# Fitting a helical minibinder to methylthioribulose-1-phosphate dehydratase

The surface covered by this binder, on methylthioribulose-1-phosphate dehydratase from Thermoflexus, was mostly helical, with nonpolar side chains lying among positively charged ones. All structures and binding outcomes described here were computed, and none was measured.

Target sequence: MRWGIREQRLREALVEIGARLYARGLVSANDGNLSARLDEGRILITPRGRSKGHLRPEDLVVIDPEGRVIQPGRGMAMPSSEWPMHVEAYRQRPDVGAVLHAHPPFTVALTVAGVPFPSEILPEVVMGIGKVPTARLAVPSSEDDALAIREWIREHDAVLLPHHGVVTVGRTVEEAWVILERIEYAAKVYLLSRILGEARPLPPEFLAALVTTG

Starting binder, 69 residues: SIYEEYLAEVEEFIRFLERIVAHFQRSAAVAGEEQAADDRRRVSQLQAVIAFEEGHASDLRQMIARERQ

A model of the two together, with the target as the first chain:
């Protein structure tokens, strides 16, 4: 067996979620990047310059917490240029096992329009995700993105990157995916509600009941 | 395949949006001037969303065709 069973399953999970991102149009060209924590000293991350919809388990790269390549991907593939953002999330959140970054179009449209994420329009977002802050504008593919998410990712499972995309985290790859999927669904629902009329948040007493029950 | 599942979802969403467009088109046909203008604006906005979703559906159909080769 080329990898241990846990590593093999994580590689397969990242490949599957990459395919989901691509199929749903949440990444285009070579955009987006996914990672999972192998252990305290190793992070498994998608390669730069590759479509996230057509990855194989052996294409993934292993890096350390400083971004040094422990194991390149197939063909000496190097890690995503956005690896600093992933490392920052893992540093701030010891409970996180996976980090996803995508460019969901309806969510990104909200950030381009200067509209705060509508965290309070759907019960499943309130209960399962909570607030989704928007970071300051930052230079992509740099340490600036990592700095921009630092304060937010400590206490939030998703952070919007204005004019860019979203970062989601979870204890598992699937958990981080569900958060991402729900965020884009809520953004789409919000857009439609604005076309139809007003986008009304849940009533305050109902929101209080959801938090108290949860 | 995941492409086939998502295509079905996108197509259903497009049909849903088309029903809403039809609703506002009928409303505009019988409404006063101000309401009709609002209804036509909503139709235009919904048609833009439909066009975006149709682009996604076209991409998925291409992905499905490649899978079957």
């Amino acid at each position: 067996m080329r990898w241990g069973i846990r590593e093999q399953r994580l590689r397969e999970a990242l490949v599957e979620i990459g395919a989901r991102l691509y199929a749903r149009g949440l990444v285009s060209a070579n955009d987006g990047n996914l990672s999972a924590r192998l252990d305290e000293g190793r992070i498994l991350i998608t390669p730069r310059g590759r479509s996230k919809g057509h990855l194989r388990p052996e294409d993934l790269v292993v890096i350390d917490p400083e971004g040094r390549v422990i194991q390149p991907g197939r063909g000496m593939a190097m890690p995503s240029s956005e690896w600093p953002m992933h490392v920052e999330a893992y540093r701030q959140r010891p409970d996180v096992g996976a980090v996803l970054h995508a460019h969901p179009p309806f969510t990104v449209a909200l950030t381009v329009a200067g509209v705060p994420f509508p965290s309070e329009i759907l019960p499943e977002v309130v209960m399962g995700i909570g607030k989704v802050p928007t970071a300051r504008l930052a230079v992509p593919s740099s340490e600036d993105d990592a700095l921009a998410i630092r304060e937010w990712i400590r206490e939030h499972d998703a952070v919007l990157l204005p004019h860019h995309g979203v970062v989601t985290v979870g204890r598992t790859v699937e958990e981080a995916w569900v958060i991402l999927e729900r965020i884009e669904y809520a953004a789409k629902v919000y857009l439609l509600s604005r076309i139809l009329g007003e986008a009304r948040p849940l009533p305050p007493e109902f929101l209080a009941a959801l938090v108290t029950t949860g | 395949s995941i492409y086939e599942e998502y295509l079905a979802e996108v197509e259903e969403f497009i049909r849903f949006l088309e029903r809403i467009v039809a609703h506002f088109q009928r409303s505009a046909a019988v409404a006063g001037e101000e309401q009709a203008a609002d209804d036509r604006r909503r139709v235009s906005q919904l048609q833009a969303v439909i066009a975006f979703e149709e682009g996604h559906a076209s991409d998925l159909r291409q992905m499905i065709a490649r899978e079957r080769q």

One target helix presented Arg20, Tyr22, Ala23 and Arg24, near a loop bearing His54. Another supplied Pro105 and Phe106, and a third displayed Lys188, Leu192, Ile195 and Leu196. The binder laid two helices across this surface. Each trial edited the best design so far, called the incumbent, and was judged against it.

## Helix 2 along the target

Trial 1 made the edit E53D in binder helix 2, where Glu53 formed a salt bridge with target Lys188. With E53D, the binder was predicted to bind far less tightly, and the edit was dropped. No reliable bound arrangement emerged. Aspartate keeps the charge but is one carbon shorter, so the reach of the side chain probably mattered.

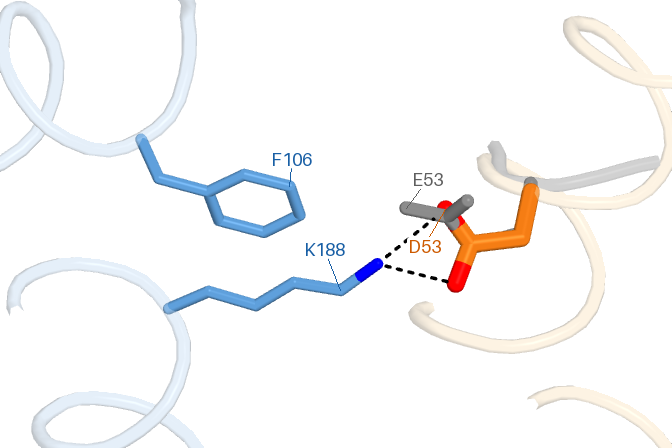
E53D beside target Phe106 and Lys188, with the old side chain in gray, the new one in orange and target residues in blue. Only one of the repeated predictions is pictured each time, with dashes for its possible hydrogen bonds; the text goes by what most predictions agree on, which may be fewer bonds.

Trial 2 introduced Q45K at binder Gln45, which rested against target Ile195. The edit yielded a binder computed to be about equivalent to the incumbent, and it was not kept. Lysine still leaned on Ile195, plausibly because its carbon stem could stand in for glutamine's. Elsewhere, binder His56 gained a hydrogen bond to the backbone of target Gly25, while binder Tyr6 lost one to target Arg24.

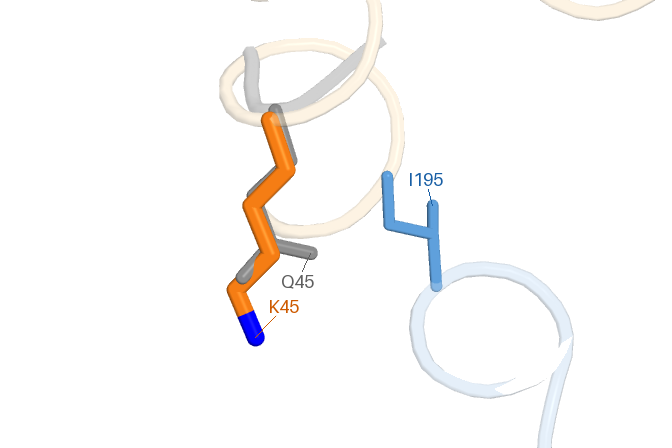
Q45K beside target Ile195.

Trial 3 combined L46V+M63R, replacing binder Leu46, which lay against target Ile195, and binder Met63, which lay against target Tyr22. The pair seemed to diminish predicted affinity sharply and was discarded. The binder could no longer be placed with confidence. Valine may have fallen short of Ile195, or arginine's charge may have suited its surroundings poorly, but the effects were not separated.

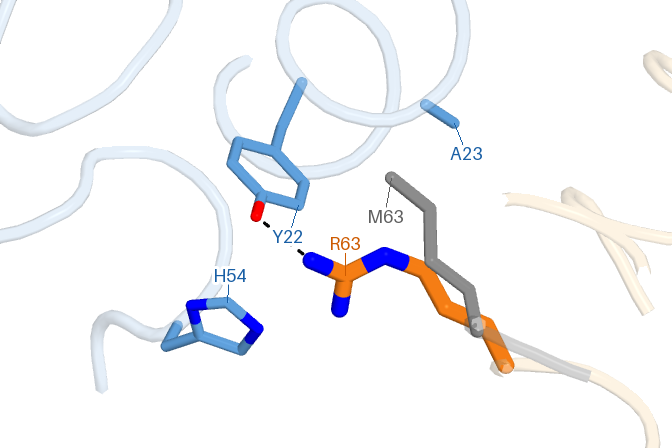
M63R beside target Tyr22, Ala23 and His54.

## Around target Leu196, Tyr22 and Ile195

Trial 4 made the edit I20L in binder helix 1, where Ile20 only grazed target Leu196. I20L made predicted binding stronger, and this design became the incumbent. Leucine also just brushed Leu196, and binder Tyr6 lost its hydrogen bond to target Arg24, so the contacts did not explain the gain. Leucine's greater preference for helices may have helped.

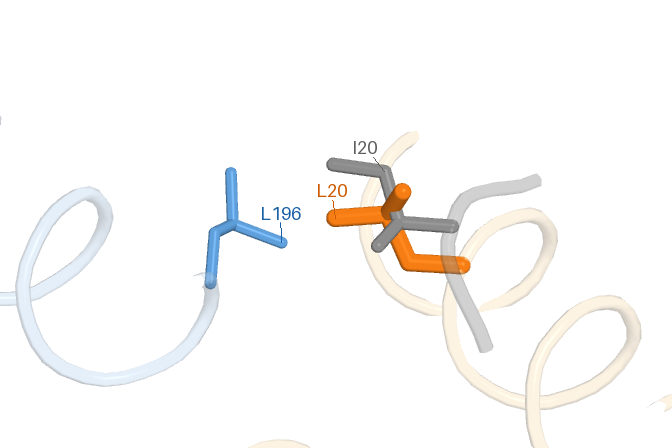
I20L beside target Leu196.

Trial 5 introduced Y3L at binder Tyr3, which sat against target Tyr22 and Ala23 and hydrogen-bonded to target His54. Once Y3L was introduced, the design became a weaker binder in the model, so Tyr3 stayed. Leucine kept only a glancing contact with Ala23, and binder Ile2 lost its packing there too. The ring and hydroxyl apparently supplied breadth and a polar link that leucine could not.

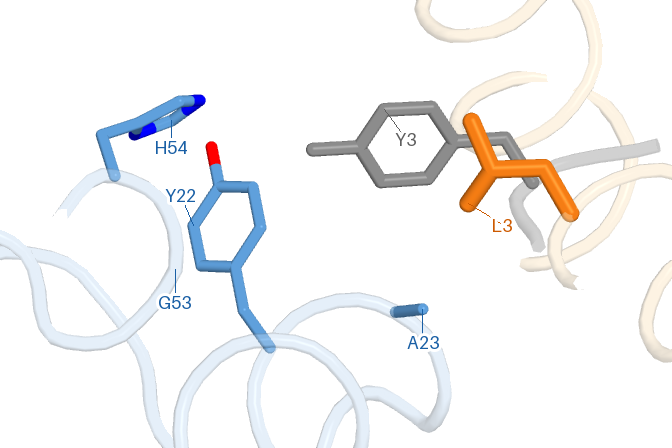
Y3L beside target Tyr22, Ala23, Gly53 and His54.

Trial 6 applied Q45K to the incumbent carrying I20L, in which Gln45 still touched target Ile195. With Q45K, the modelled binder appeared to bind about as tightly, and the incumbent stood. Lysine preserved the contact, and its charge found no evident partner.

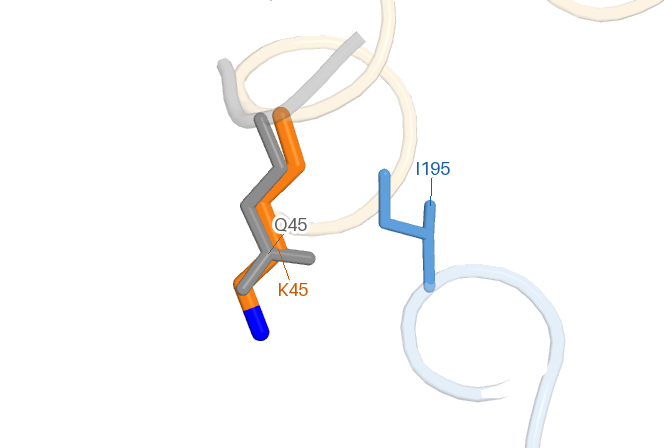
Q45K next to target Ile195.

## Across from target Arg24 and the Lys188 helix

Trial 7 combined Y6F+F13L. Binder Tyr6 had packed against target Ala23 and Arg24, and binder Phe13 against target Lys188 and Leu192. Applied together, the edits yielded a far looser predicted binder and were rejected. There was no trustworthy complex to inspect. Loss of the hydroxyl at position 6, the change of shape at position 13, or both could have been responsible.

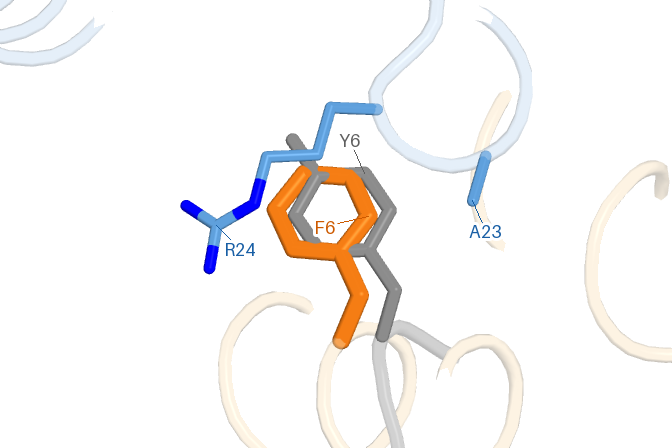
Y6F beside target Ala23 and Arg24.

Trial 8 paired F13Q+R66L, altering binder Phe13, still against target Lys188 and Leu192, and binder Arg66, which skimmed target Tyr22. The pair seemed to leave predicted affinity intact and was not carried forward. Gln13 touched only Lys188, Leu66 made no lasting contact, and binder Glu53 regained a salt bridge to Lys188 that had not been steady in the incumbent. Unless the edits offset each other, the aromatic ring at position 13 was dispensable.

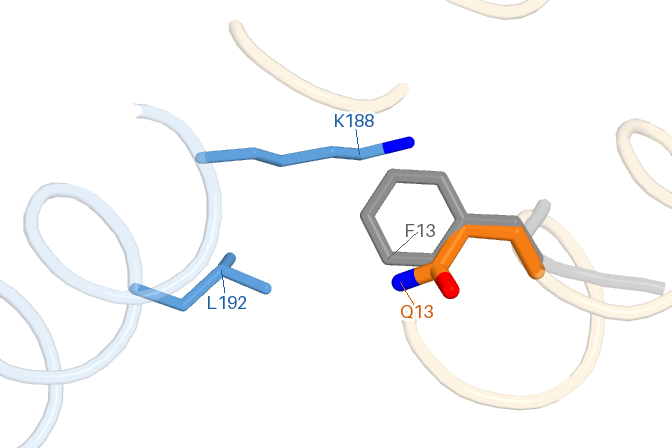
F13Q beside target Lys188 and Leu192.

Trial 9 combined F13D+M63Q, replacing the same binder ring on target Lys188 and Leu192, along with the methionine on target Tyr22. F13D+M63Q made computed binding stronger, and both edits joined I20L in the incumbent. Asp13 formed a salt bridge with Lys188, and the bridge from binder Glu53 returned as well. Gln63 kept the packing against Tyr22 and added a hydrogen bond to it. Two carboxylates plausibly complemented the lysine's positive charge, but either edit could have driven the gain.

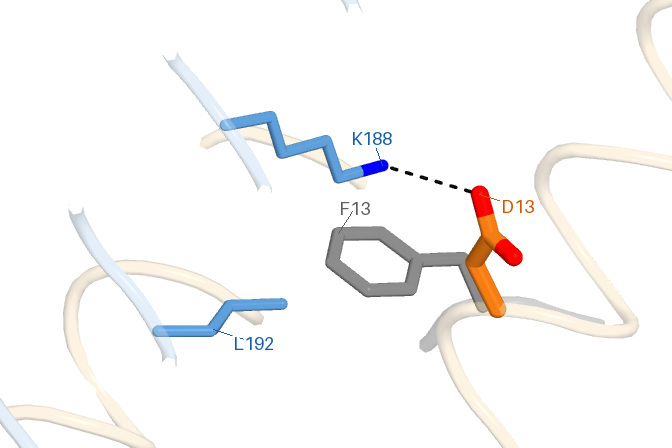
F13D beside target Lys188 and Leu192.

Trial 10 made Q45K in this new incumbent, where Gln45 again lay on target Ile195. Once it was introduced, the binder became neither appreciably tighter nor weaker by prediction, and Gln45 remained. Lysine made the same contact. Similar results in three backgrounds suggested that Ile195 was indifferent to which of these polar tips the side chain carried.

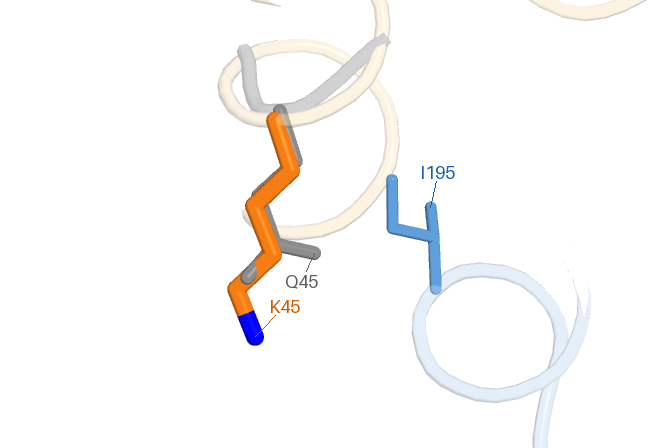
Q45K shown with target Ile195.

Trial 11 introduced Y6M at binder Tyr6, which covered target Ala23 and Arg24. With Y6M, the binder was predicted to bind about as tightly, and the edit was not adopted. Methionine packed against Arg24 alone. Neither ring nor hydroxyl seemed essential in this background, a reason not to blame trial 7 simply on the missing hydroxyl.

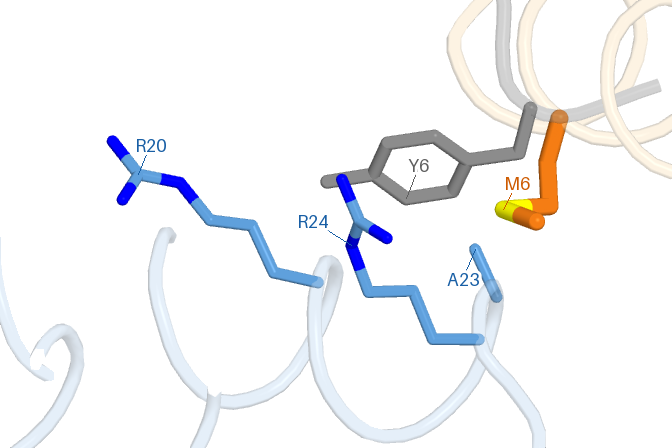
Y6M beside target Arg20, Ala23 and Arg24.

## Target Tyr22 and its neighbors

Trial 12 combined Q45L+Q63M. Binder Gln45 had touched target Ile195, while binder Gln63 had both packed against and hydrogen-bonded to target Tyr22. The pair yielded a looser binder in the calculation, so both glutamines stayed. Each replacement kept its packing partner, but methionine lost the hydrogen bond. That loss was a plausible cause, although a cost from Leu45 could not be excluded.

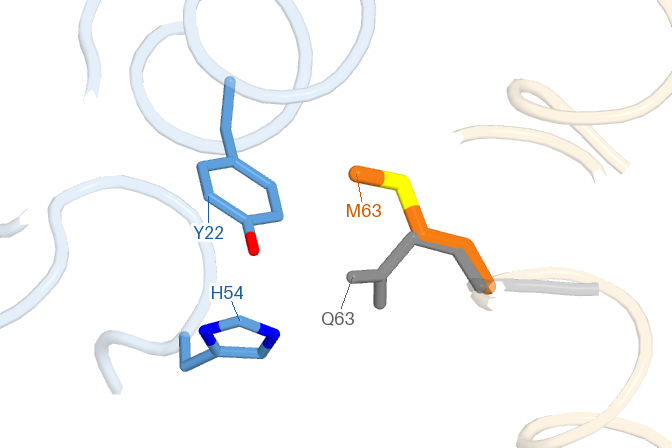
Q63M beside target Tyr22 and His54.

Trial 13 paired I2T+E9P. Binder Ile2 had rested on target Arg20 and Ala23, and binder Glu9 had formed a salt bridge with target Arg24. The edits seemed to diminish modelled affinity and were dropped. Thr2 only grazed target Ala19 and Ala23, Pro9 had no stable contact, and binder Gln63 lost both interactions with target Tyr22. Proline lacks the backbone hydrogen-bond donor that a helix uses, so it may have distorted helix 1, while the smaller threonine offered less packing surface.

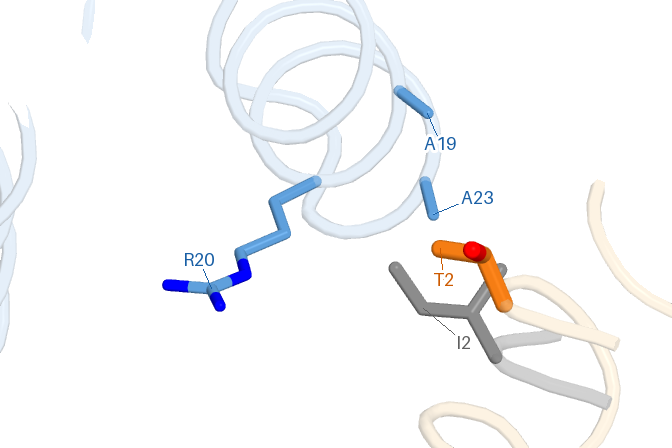
I2T beside target Ala19, Arg20 and Ala23.

Trial 14 introduced D59F in binder helix 2, where Asp59 had no consistent contact with the target. D59F made predicted binding stronger and entered the incumbent. Phe59 settled against target Tyr22, while binder Gln63 gave up both its packing and its hydrogen bond there. A broad nonpolar ring against the tyrosine apparently more than repaid that loss.

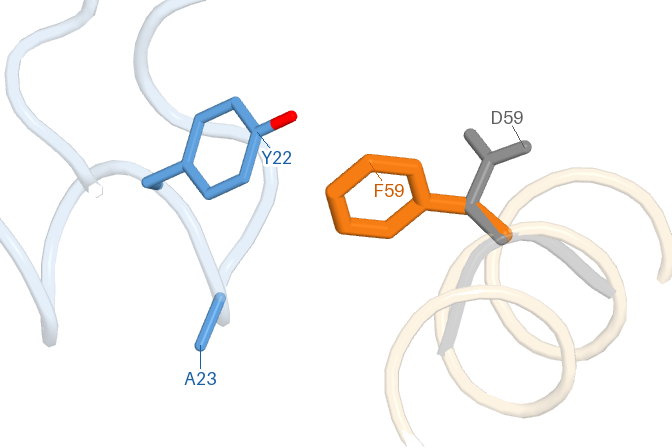
D59F beside target Tyr22 and Ala23.

Trial 15 made the edit E9D at binder Glu9, the salt-bridge partner of target Arg24. Once E9D was introduced, the binder's expected affinity was about the same, and Glu9 was retained. Asp9 made no steady contact, and hydrogen bonds disappeared between binder Tyr6 and target Arg24 and between binder Arg42 and the backbone of target Leu196. The contacts did not explain the tie, though these polar links may have contributed little in competition with water.

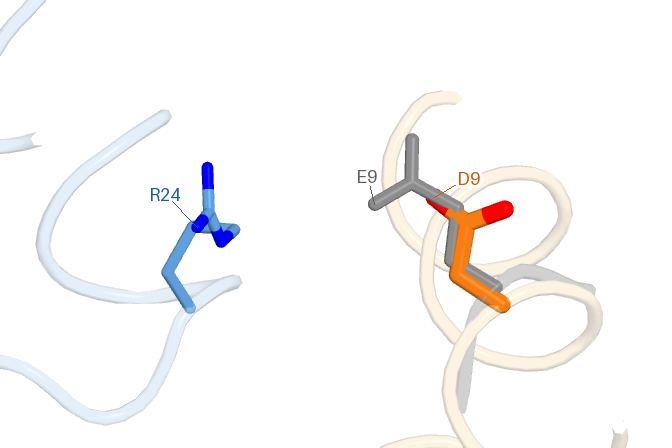
E9D beside target Arg24.

## The whole interface

The best design carried F13D+I20L+D59F+M63Q. It was predicted to bind far better than the starting binder, and its interface was modelled with confidence.

Final binder: SIYEEYLAEVEEDIRFLERLVAHFQRSAAVAGEEQAADDRRRVSQLQAVIAFEEGHASFLRQQIARERQ

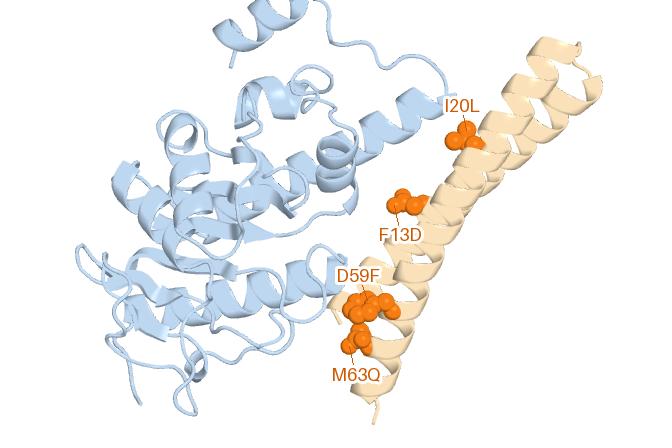
The final complex, with the target in pale blue, the binder in pale orange and the side chains changed by F13D+I20L+D59F+M63Q as orange spheres.

The predictions favored acidic side chains around target Lys188, most clearly glutamate at binder position 53, with aspartate at 13 supported only as part of a pair. Around target Tyr22 they favored the aromatic binder residues Tyr3 and Phe59. Leucine was preferred to isoleucine at binder position 20, while the value of Gln63 was uncertain once Phe59 was present.

The remaining modelled packing placed binder Ile2, Tyr6 and Leu60 on target Ala23, binder Phe52 on target Pro105 and Phe106, binder Leu46 on target Ile195, and binder Phe24 on target Leu196. Binder Arg42 and His56, never edited, hydrogen-bonded to the target backbone. Lysine at binder position 45, methionine at 6 and aspartate at 9 were each tolerated.

The predictions argued against shortening binder Glu53 or exchanging Tyr3 for leucine. They also disfavored L46V+M63R, Y6F+F13L, Q45L+Q63M and I2T+E9P, without establishing which edit in each pair bore the cost.